Designing a nanobody against Rhizobium acylphosphatase

A helical methionine sat in the middle of the site on the target, acylphosphatase from Rhizobium, with acidic residues on the same helix and a strand alongside. The binder was a 125-residue nanobody. All structures and binding effects described here were computed, and none was measured.

Target sequence: MNAAIRFTFMGTIACDSFLEFARHRARRLDLDLDIGRCDNARVELTVQGQEALVDMFEMACSLGPYDCIILDVHRTETALKDTLH

Starting nanobody: DVQLVESGGGLVQPGGSLRLSCAASGFTFSSSALGWFRQAPGKEREFIGAIARTTGIAYYAISERGRFTISRDNSKNTLYLQMNSLRPEDTAVYYCAALVLYPGGGGSEESRLYWGQGTLVTVSS

Numbering runs sequentially along each chain, without an antibody scheme. In the starting model, that methionine, target Met59, lay against binder Phe37, Leu99 and Leu113, while CDR3 followed the target strand. Each trial began from the running best. Mutated residues always belong to the binder, and their contact partners to the target.

Trial 1 examined p.Leu101Val + p.Ser111Tyr in CDR3. Leu101 had rested on target Arg75, while Ser111 hydrogen-bonded to Glu58 and paired its backbone with Val73. Predicted binding was greatly diminished. The variant could not be placed reliably, so there were no contacts to explain the loss.

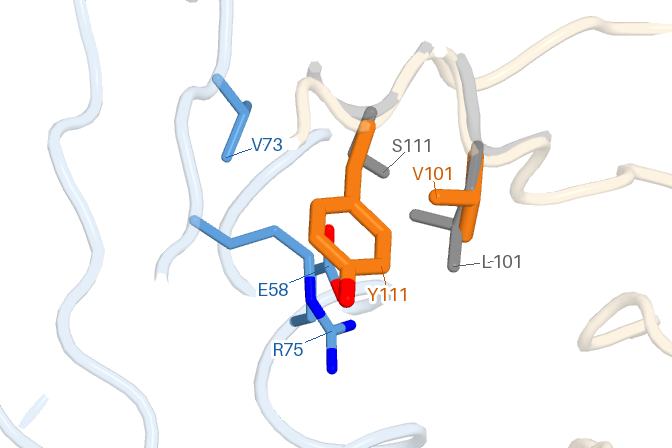
Close-up of p.Leu101Val + p.Ser111Tyr laid onto the earlier pose, with old side chains gray, new ones orange, and target Glu58, Val73 and Arg75 blue. Each close-up shows one of several predicted models, with close polar atoms joined by dashes; the text goes by what most predictions agree on, which may be fewer bonds.

Trial 2 combined p.Leu99Asn + p.Ser111Ile, replacing the same serine and a CDR3 leucine that lay against target Glu58 and Met59. The binder was predicted to underperform the running best. Asn99 hydrogen-bonded to Glu58 and Ser62, while Ile111 kept the backbone pairing but lost the bond to Glu58. Covering that carboxylate with hydrocarbon may have been costly.

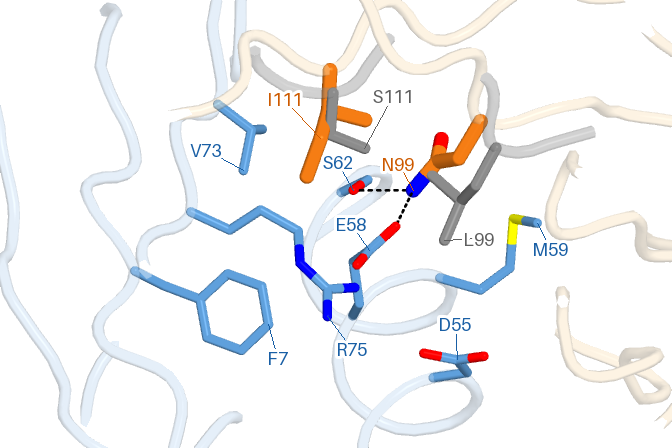
The p.Leu99Asn + p.Ser111Ile pair among target Glu58, Met59, Ser62 and Val73.

Trial 3 brought p.Arg53Leu + p.Ser111Phe. Arg53, in CDR2, had formed salt bridges with target Asp55 and Glu58, sharing the latter with Ser111. Computed affinity worsened sharply, and no dependable pose emerged. Depriving the acidic patch of two polar partners was a plausible cause.

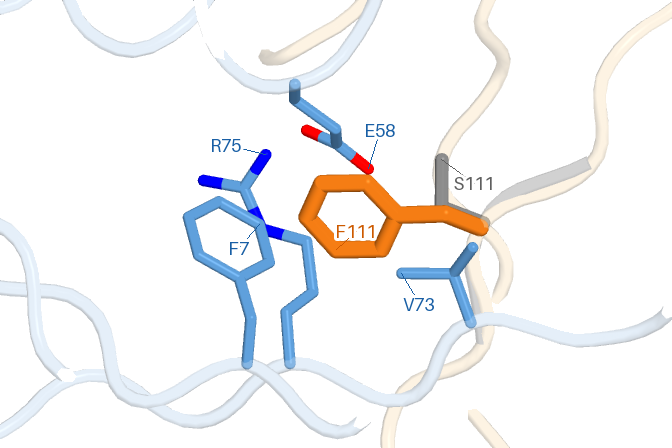
The p.Ser111Phe mutation, laid onto the earlier pose, near target Phe7, Glu58, Val73 and Arg75.

Trial 4, p.Arg53Tyr + p.Tyr59His + p.Ser111Arg, changed both of those Glu58 partners and a CDR2 tyrosine lying on target Leu53 and Met56. It was of interest because it severely impaired modelled binding. With the complex unresolved, the three effects could not be separated.

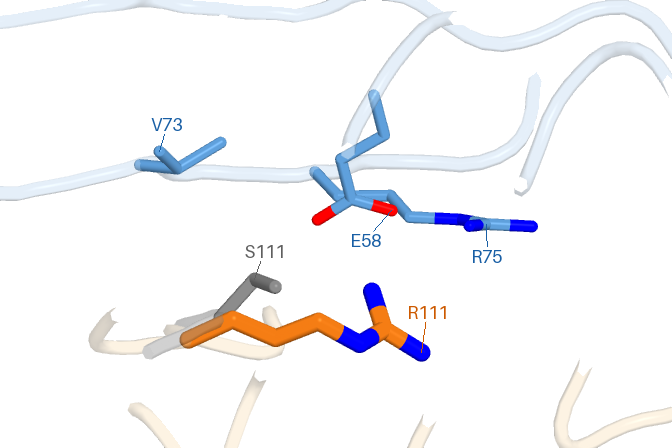
The p.Ser111Arg mutation with target Glu58, Val73 and Arg75.

Trial 5 tested p.Thr55Met + p.Leu99His + p.Leu101Val. Thr55, in CDR2, had no consistent partner, whereas the leucines covered target Glu58, Met59 and Arg75. Predicted binding fell steeply, again without a trustworthy pose. Val101 had now appeared in two such variants, though never alone.

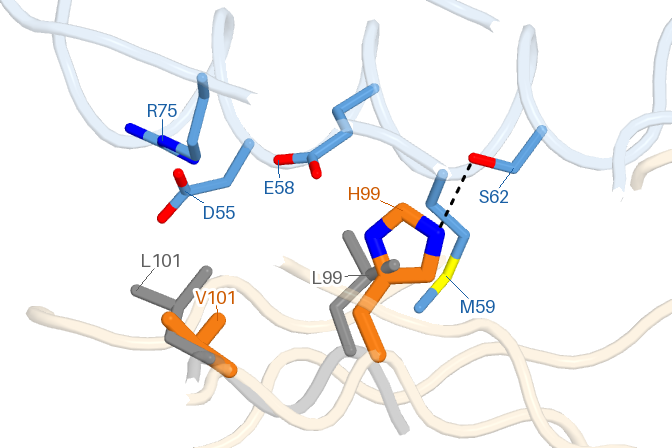
The p.Leu99His + p.Leu101Val pair near target Glu58, Met59 and Arg75.

Trial 6 revisited those positions and contacts with p.Thr55Phe + p.Leu99His + p.Leu101Tyr. With these in place, the binder was expected to trail the running best. His99 hydrogen-bonded to target Ser62 and Tyr101 to Glu58, while Phe55 found no stable partner. Binder Arg53 lost its salt bridge to Glu58, which may have outweighed the new bonds.

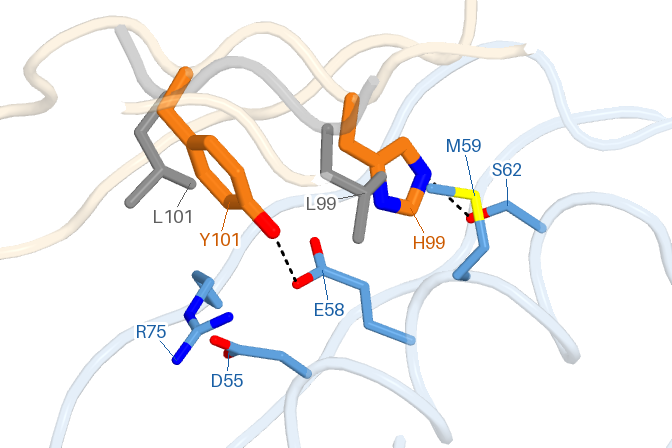
The p.Leu99His + p.Leu101Tyr pair beside target Glu58, Ser62 and Arg75.

Trial 7 introduced p.Leu34Val + p.Ser108Val. Leu34, in CDR1, had only grazed target Met59, as Ser108 in CDR3 had Arg75 and Thr76. Predicted affinity improved, and both mutations were carried forward. Val108 settled against His74 and Val34 remained marginal, while binder Phe47 reached Met59 and binder Ala52 reached Asp55. Closer packing on both strand and helix probably contributed.

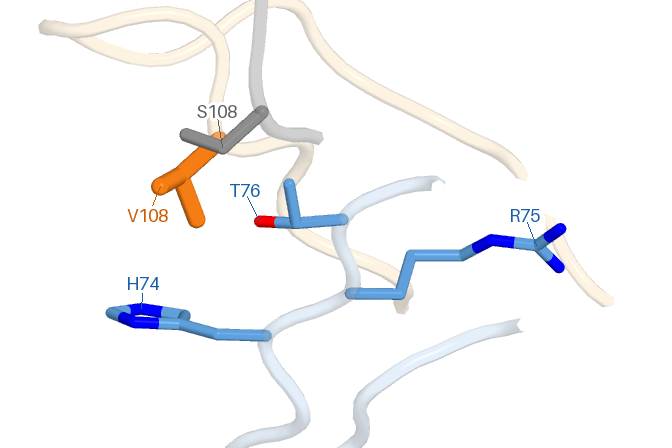
The p.Ser108Val mutation beside target His74, Arg75 and Thr76.

Trial 8, p.Leu99Gln + p.Glu110Leu, replaced the leucine over target Glu58 and Met59 and a CDR3 glutamate against His74. The pair was notable because it improved computed binding, and it joined the running best. Gln99 preserved the packing and added a hydrogen bond to Ser62, while Leu110 lay against Asp72. Removing a negative charge near that aspartate may have helped, since bonds to Ser62 had also appeared in losing variants.

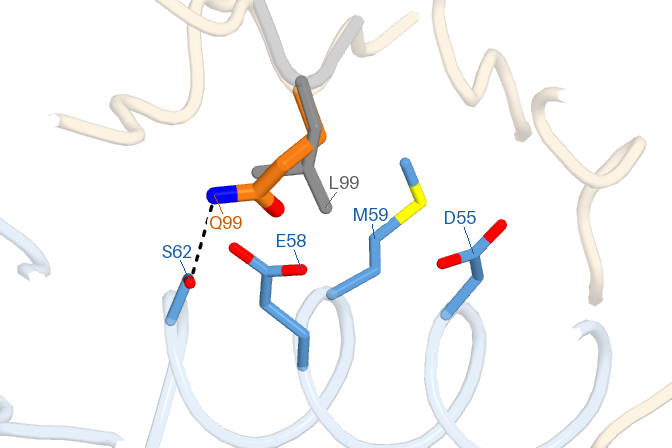
The p.Leu99Gln mutation with target Asp55, Glu58, Met59 and Ser62.

Trial 9 examined p.Arg53Tyr + p.Tyr59Thr. Arg53 had bridged the two helix acids, and Tyr59 had covered target Ala52, Leu53 and Met56. Predicted binding was diminished. Tyr53 retained the backbone bond to Asp55 and hydrogen-bonded to Glu58, while Thr59 no longer reached target Ala52. A neutral hydroxyl was probably a poor substitute for two salt bridges, although reduced packing could also have mattered.

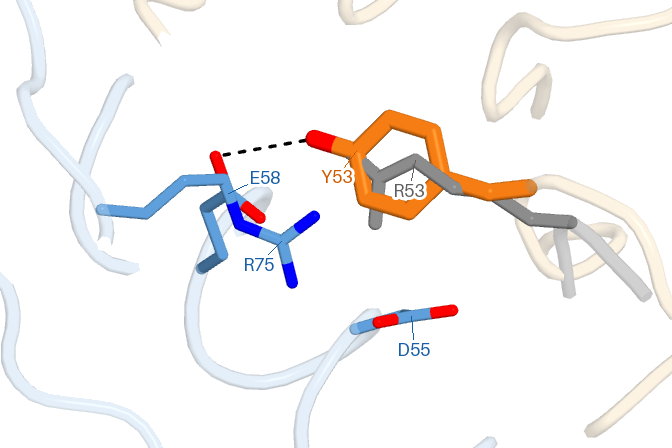
The p.Arg53Tyr mutation with target Asp55, Glu58 and Arg75.

Trial 10 combined p.Ala33Leu + p.Val108Ser + p.Glu109Gly. Ala33, in CDR1, had scarcely reached target Met59, Val108 touched His74, and Glu109 held Arg75 through both backbone and salt bridge. The variant was predicted to outbind the running best, and replaced it. Leu33 packed against Asp55 and Met59, and the restored Ser108 hydrogen-bonded to Thr76. Gly109 kept only its backbone bond, but binder Gly107 gained one to Glu77. Leucine may have filled a gap while glycine let the loop follow the strand further.

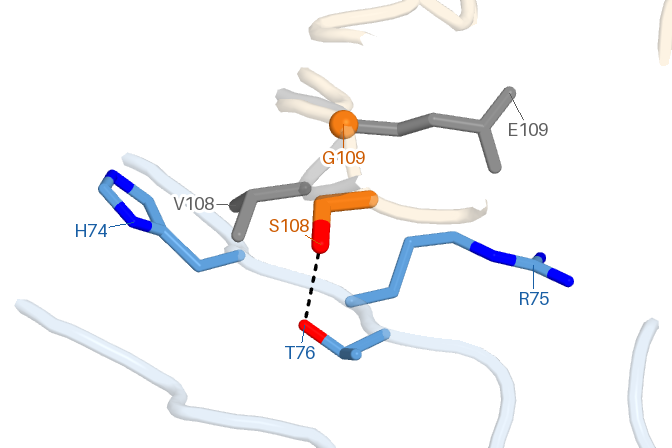
The p.Val108Ser + p.Glu109Gly pair along target His74, Arg75 and Thr76.

Trial 11 brought p.Leu33Trp + p.Arg53Gln, altering the leucine on target Asp55 and Met59 and the arginine on Asp55 and Glu58. Computed affinity worsened greatly. Trp33 hydrogen-bonded to Asp55 but left Met59 for target Ala52 and Met56, and Gln53 made no lasting contact. The indole apparently could not compensate for the missing salt bridges.

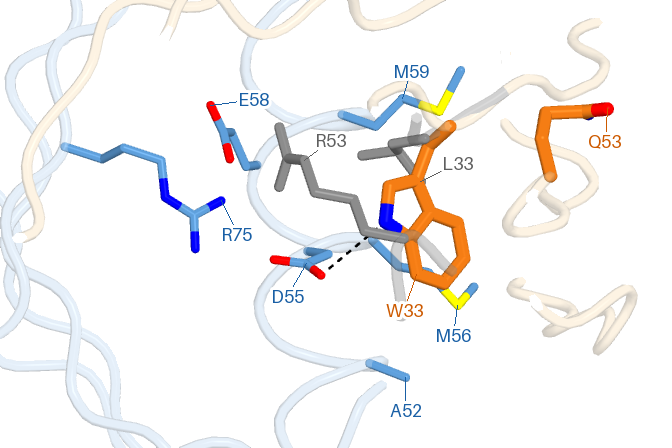
The p.Leu33Trp + p.Arg53Gln pair among target Ala52, Asp55, Met56, Glu58 and Met59.

Trial 12, p.Pro103Gly + p.Ser111Tyr, changed a CDR3 proline without a regular partner and the serine bonded to target Glu58 and Val73. It deserved a look because predicted binding hardly moved, and neither mutation was kept. Tyr111 preserved the backbone pairing and leaned on Arg75, while binder Gln99 took over hydrogen bonding to Glu58. That compensation, unavailable to Leu99 in trial 1, might explain why tyrosine was tolerated here.

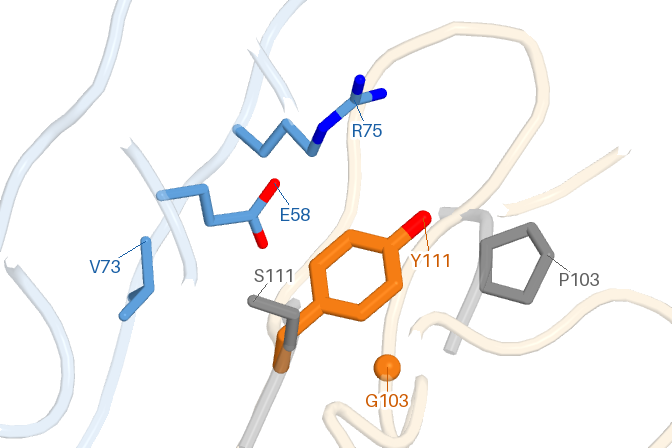
The p.Pro103Gly + p.Ser111Tyr pair with target Glu58, Val73 and Arg75.

Trial 13 tested p.Ile57Phe + p.Gly107Tyr + p.Leu110His. Ile57, in CDR2, had brushed target Met56, Gly107 paired with Glu77, and Leu110 covered Asp72 and His74. Modelled binding was essentially unaffected, so the running best stood. Phe57 reached target Ala52, Tyr107 added packing on Glu77 to the backbone bond, and His110 retained only His74. Small gains and losses may have cancelled.

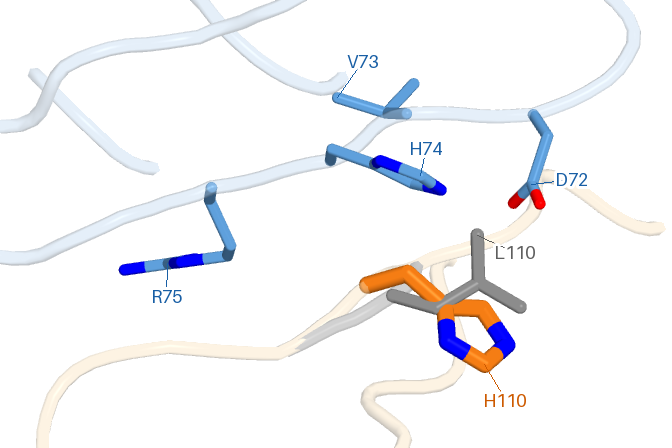
The p.Leu110His mutation beside target Asp72 and His74.

Trial 14 combined p.Tyr59Ile + p.Gly107Lys. Tyr59 had lain on target Leu29, Leu53 and Met56, and Gly107 along the Glu77 backbone. The variant was expected to match the running best and was not adopted. Ile59 exchanged Leu29 for target Ala52, while Lys107 formed salt bridges with Glu51 and Glu77 but lost the backbone pairing. The new ion pairs perhaps only repaid what was given up.

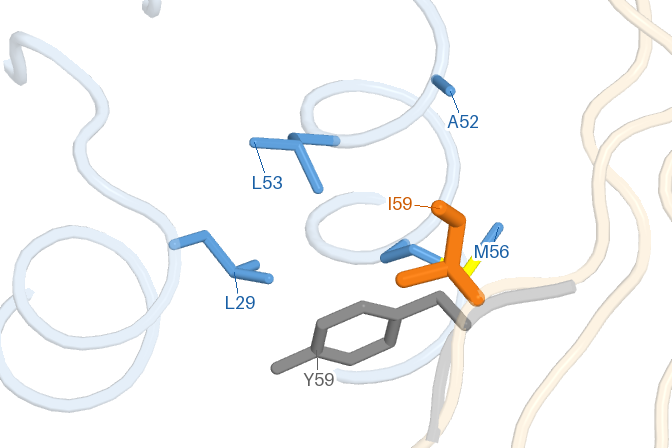
The p.Tyr59Ile mutation among target Leu29, Ala52, Leu53 and Met56.

Trial 15 introduced p.Arg53Ser + p.Thr54Glu in CDR2, where Arg53 had engaged target Asp55 and Glu58 and Thr54 had hydrogen-bonded to Glu51. Predicted affinity dropped sharply. Neither replacement held a contact, and binder Ala52 parted from target Ala52. Turning this loop from positive to negative probably set it against the acidic helix.

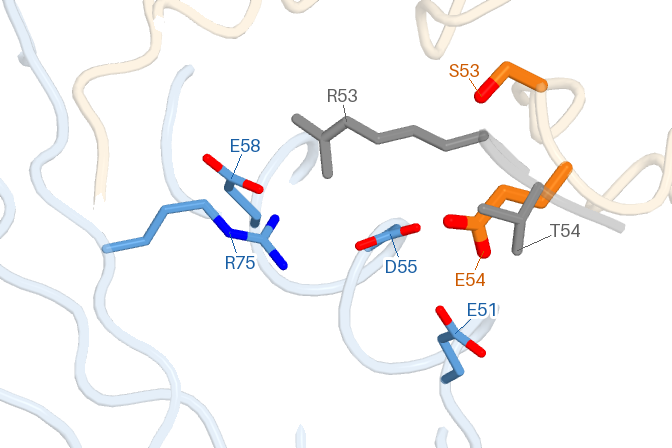
The p.Arg53Ser + p.Thr54Glu pair with target Glu51, Asp55 and Glu58.

Trial 16, p.Gly107His + p.Leu110Phe, returned to the glycine paired with target Glu77 and the leucine over Asp72 and His74. Its interest lay in leaving computed binding about level, with the running best unchanged. His107 kept the backbone bond and packed against Glu77, while Phe110 touched Met10 and His74. Both positions seemed to have room for rings without needing them.

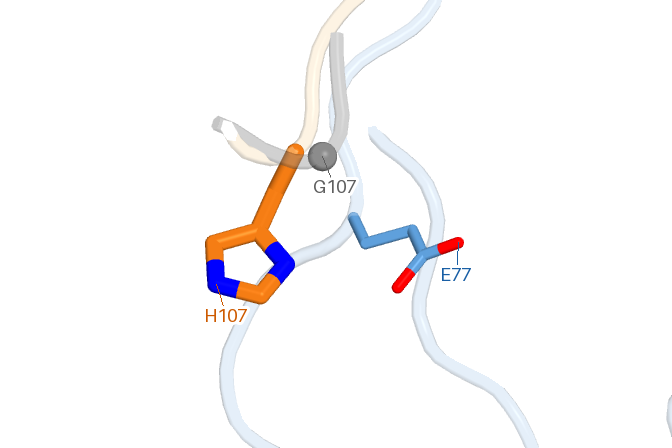
The p.Gly107His mutation beside target Glu77.

Trial 17 examined p.Leu33Val + p.Arg53Pro + p.Gly107Asp. Leu33 had touched target Asp55 and Met59, Arg53 the helix acids, and Gly107 the Glu77 backbone. Predicted binding was much diminished. Val33 kept both partners, but Pro53 disengaged, having neither a charge nor a backbone NH to offer. That was the likeliest cause, although Asp107 also placed a negative charge beside Glu77.

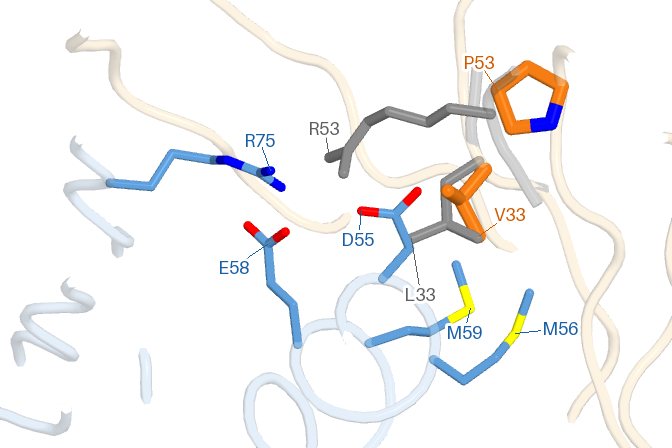
The p.Leu33Val + p.Arg53Pro pair near target Asp55, Glu58 and Met59.

Trial 18 combined p.Thr54Val + p.Leu110Trp, replacing the threonine bonded to target Glu51 and the leucine on Asp72 and His74. The binder was predicted roughly to equal the running best, which stayed. Val54 lost the hydrogen bond and Trp110 covered the same two residues, suggesting that the bond to Glu51 contributed little.

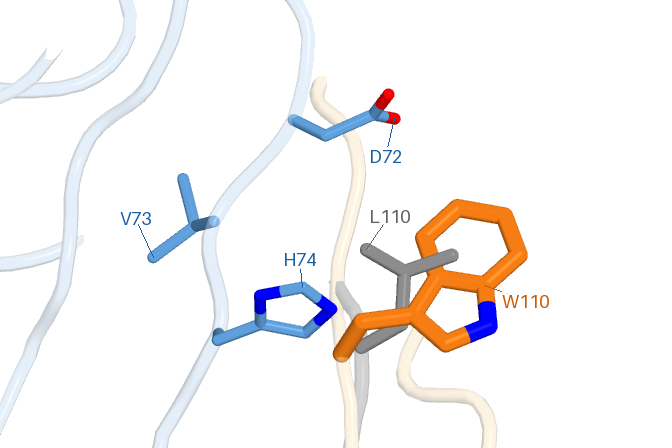
The p.Leu110Trp mutation with target Asp72, Val73 and His74.

The overall best was therefore the design from trial 10, carrying p.Ala33Leu + p.Leu34Val + p.Leu99Gln + p.Glu109Gly + p.Glu110Leu, with position 108 back at serine. Its interface was modelled confidently, and it was predicted to bind far better than the start.

Final nanobody: DVQLVESGGGLVQPGGSLRLSCAASGFTFSSSLVGWFRQAPGKEREFIGAIARTTGIAYYAISERGRFTISRDNSKNTLYLQMNSLRPEDTAVYYCAAQVLYPGGGGSGLSRLYWGQGTLVTVSS

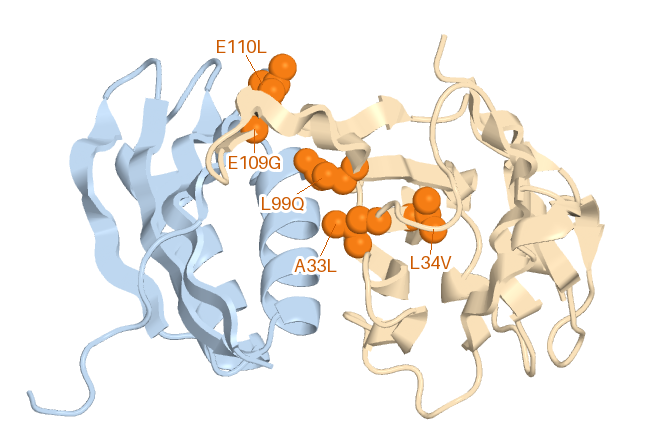
The whole final complex, with the target pale blue, the binder pale orange, and side chains that differ from the start as orange spheres.

Taken together, the predictions favored a hydrophobic cover over target Met56, Met59 and Leu63, supplied by binder Leu33, Phe37, Phe47, Tyr59, Leu113 and Trp115. Beside it, they favored glutamine at binder position 99, long enough to pack on the helix and polar enough to bond to Ser62. The clearest preference was for arginine at binder position 53, facing Asp55 and Glu58. Every variant lacking it fared worse, although each carried other mutations too.

Along the target strand, the models favored backbone pairing from binder positions 107, 109 and 111 to Glu77, Arg75 and Val73, with glycine at 109, an uncharged residue at 110, and binder Arg112 bridging to Asp72. Serine remained the safest choice at 111, and variants with larger side chains at 107 or 110 brought no predicted gain. The predictions argued against removing binder Arg53 and, more tentatively because mutations came in groups, against shortening binder Leu101 or placing acidic side chains opposite the target's carboxylates.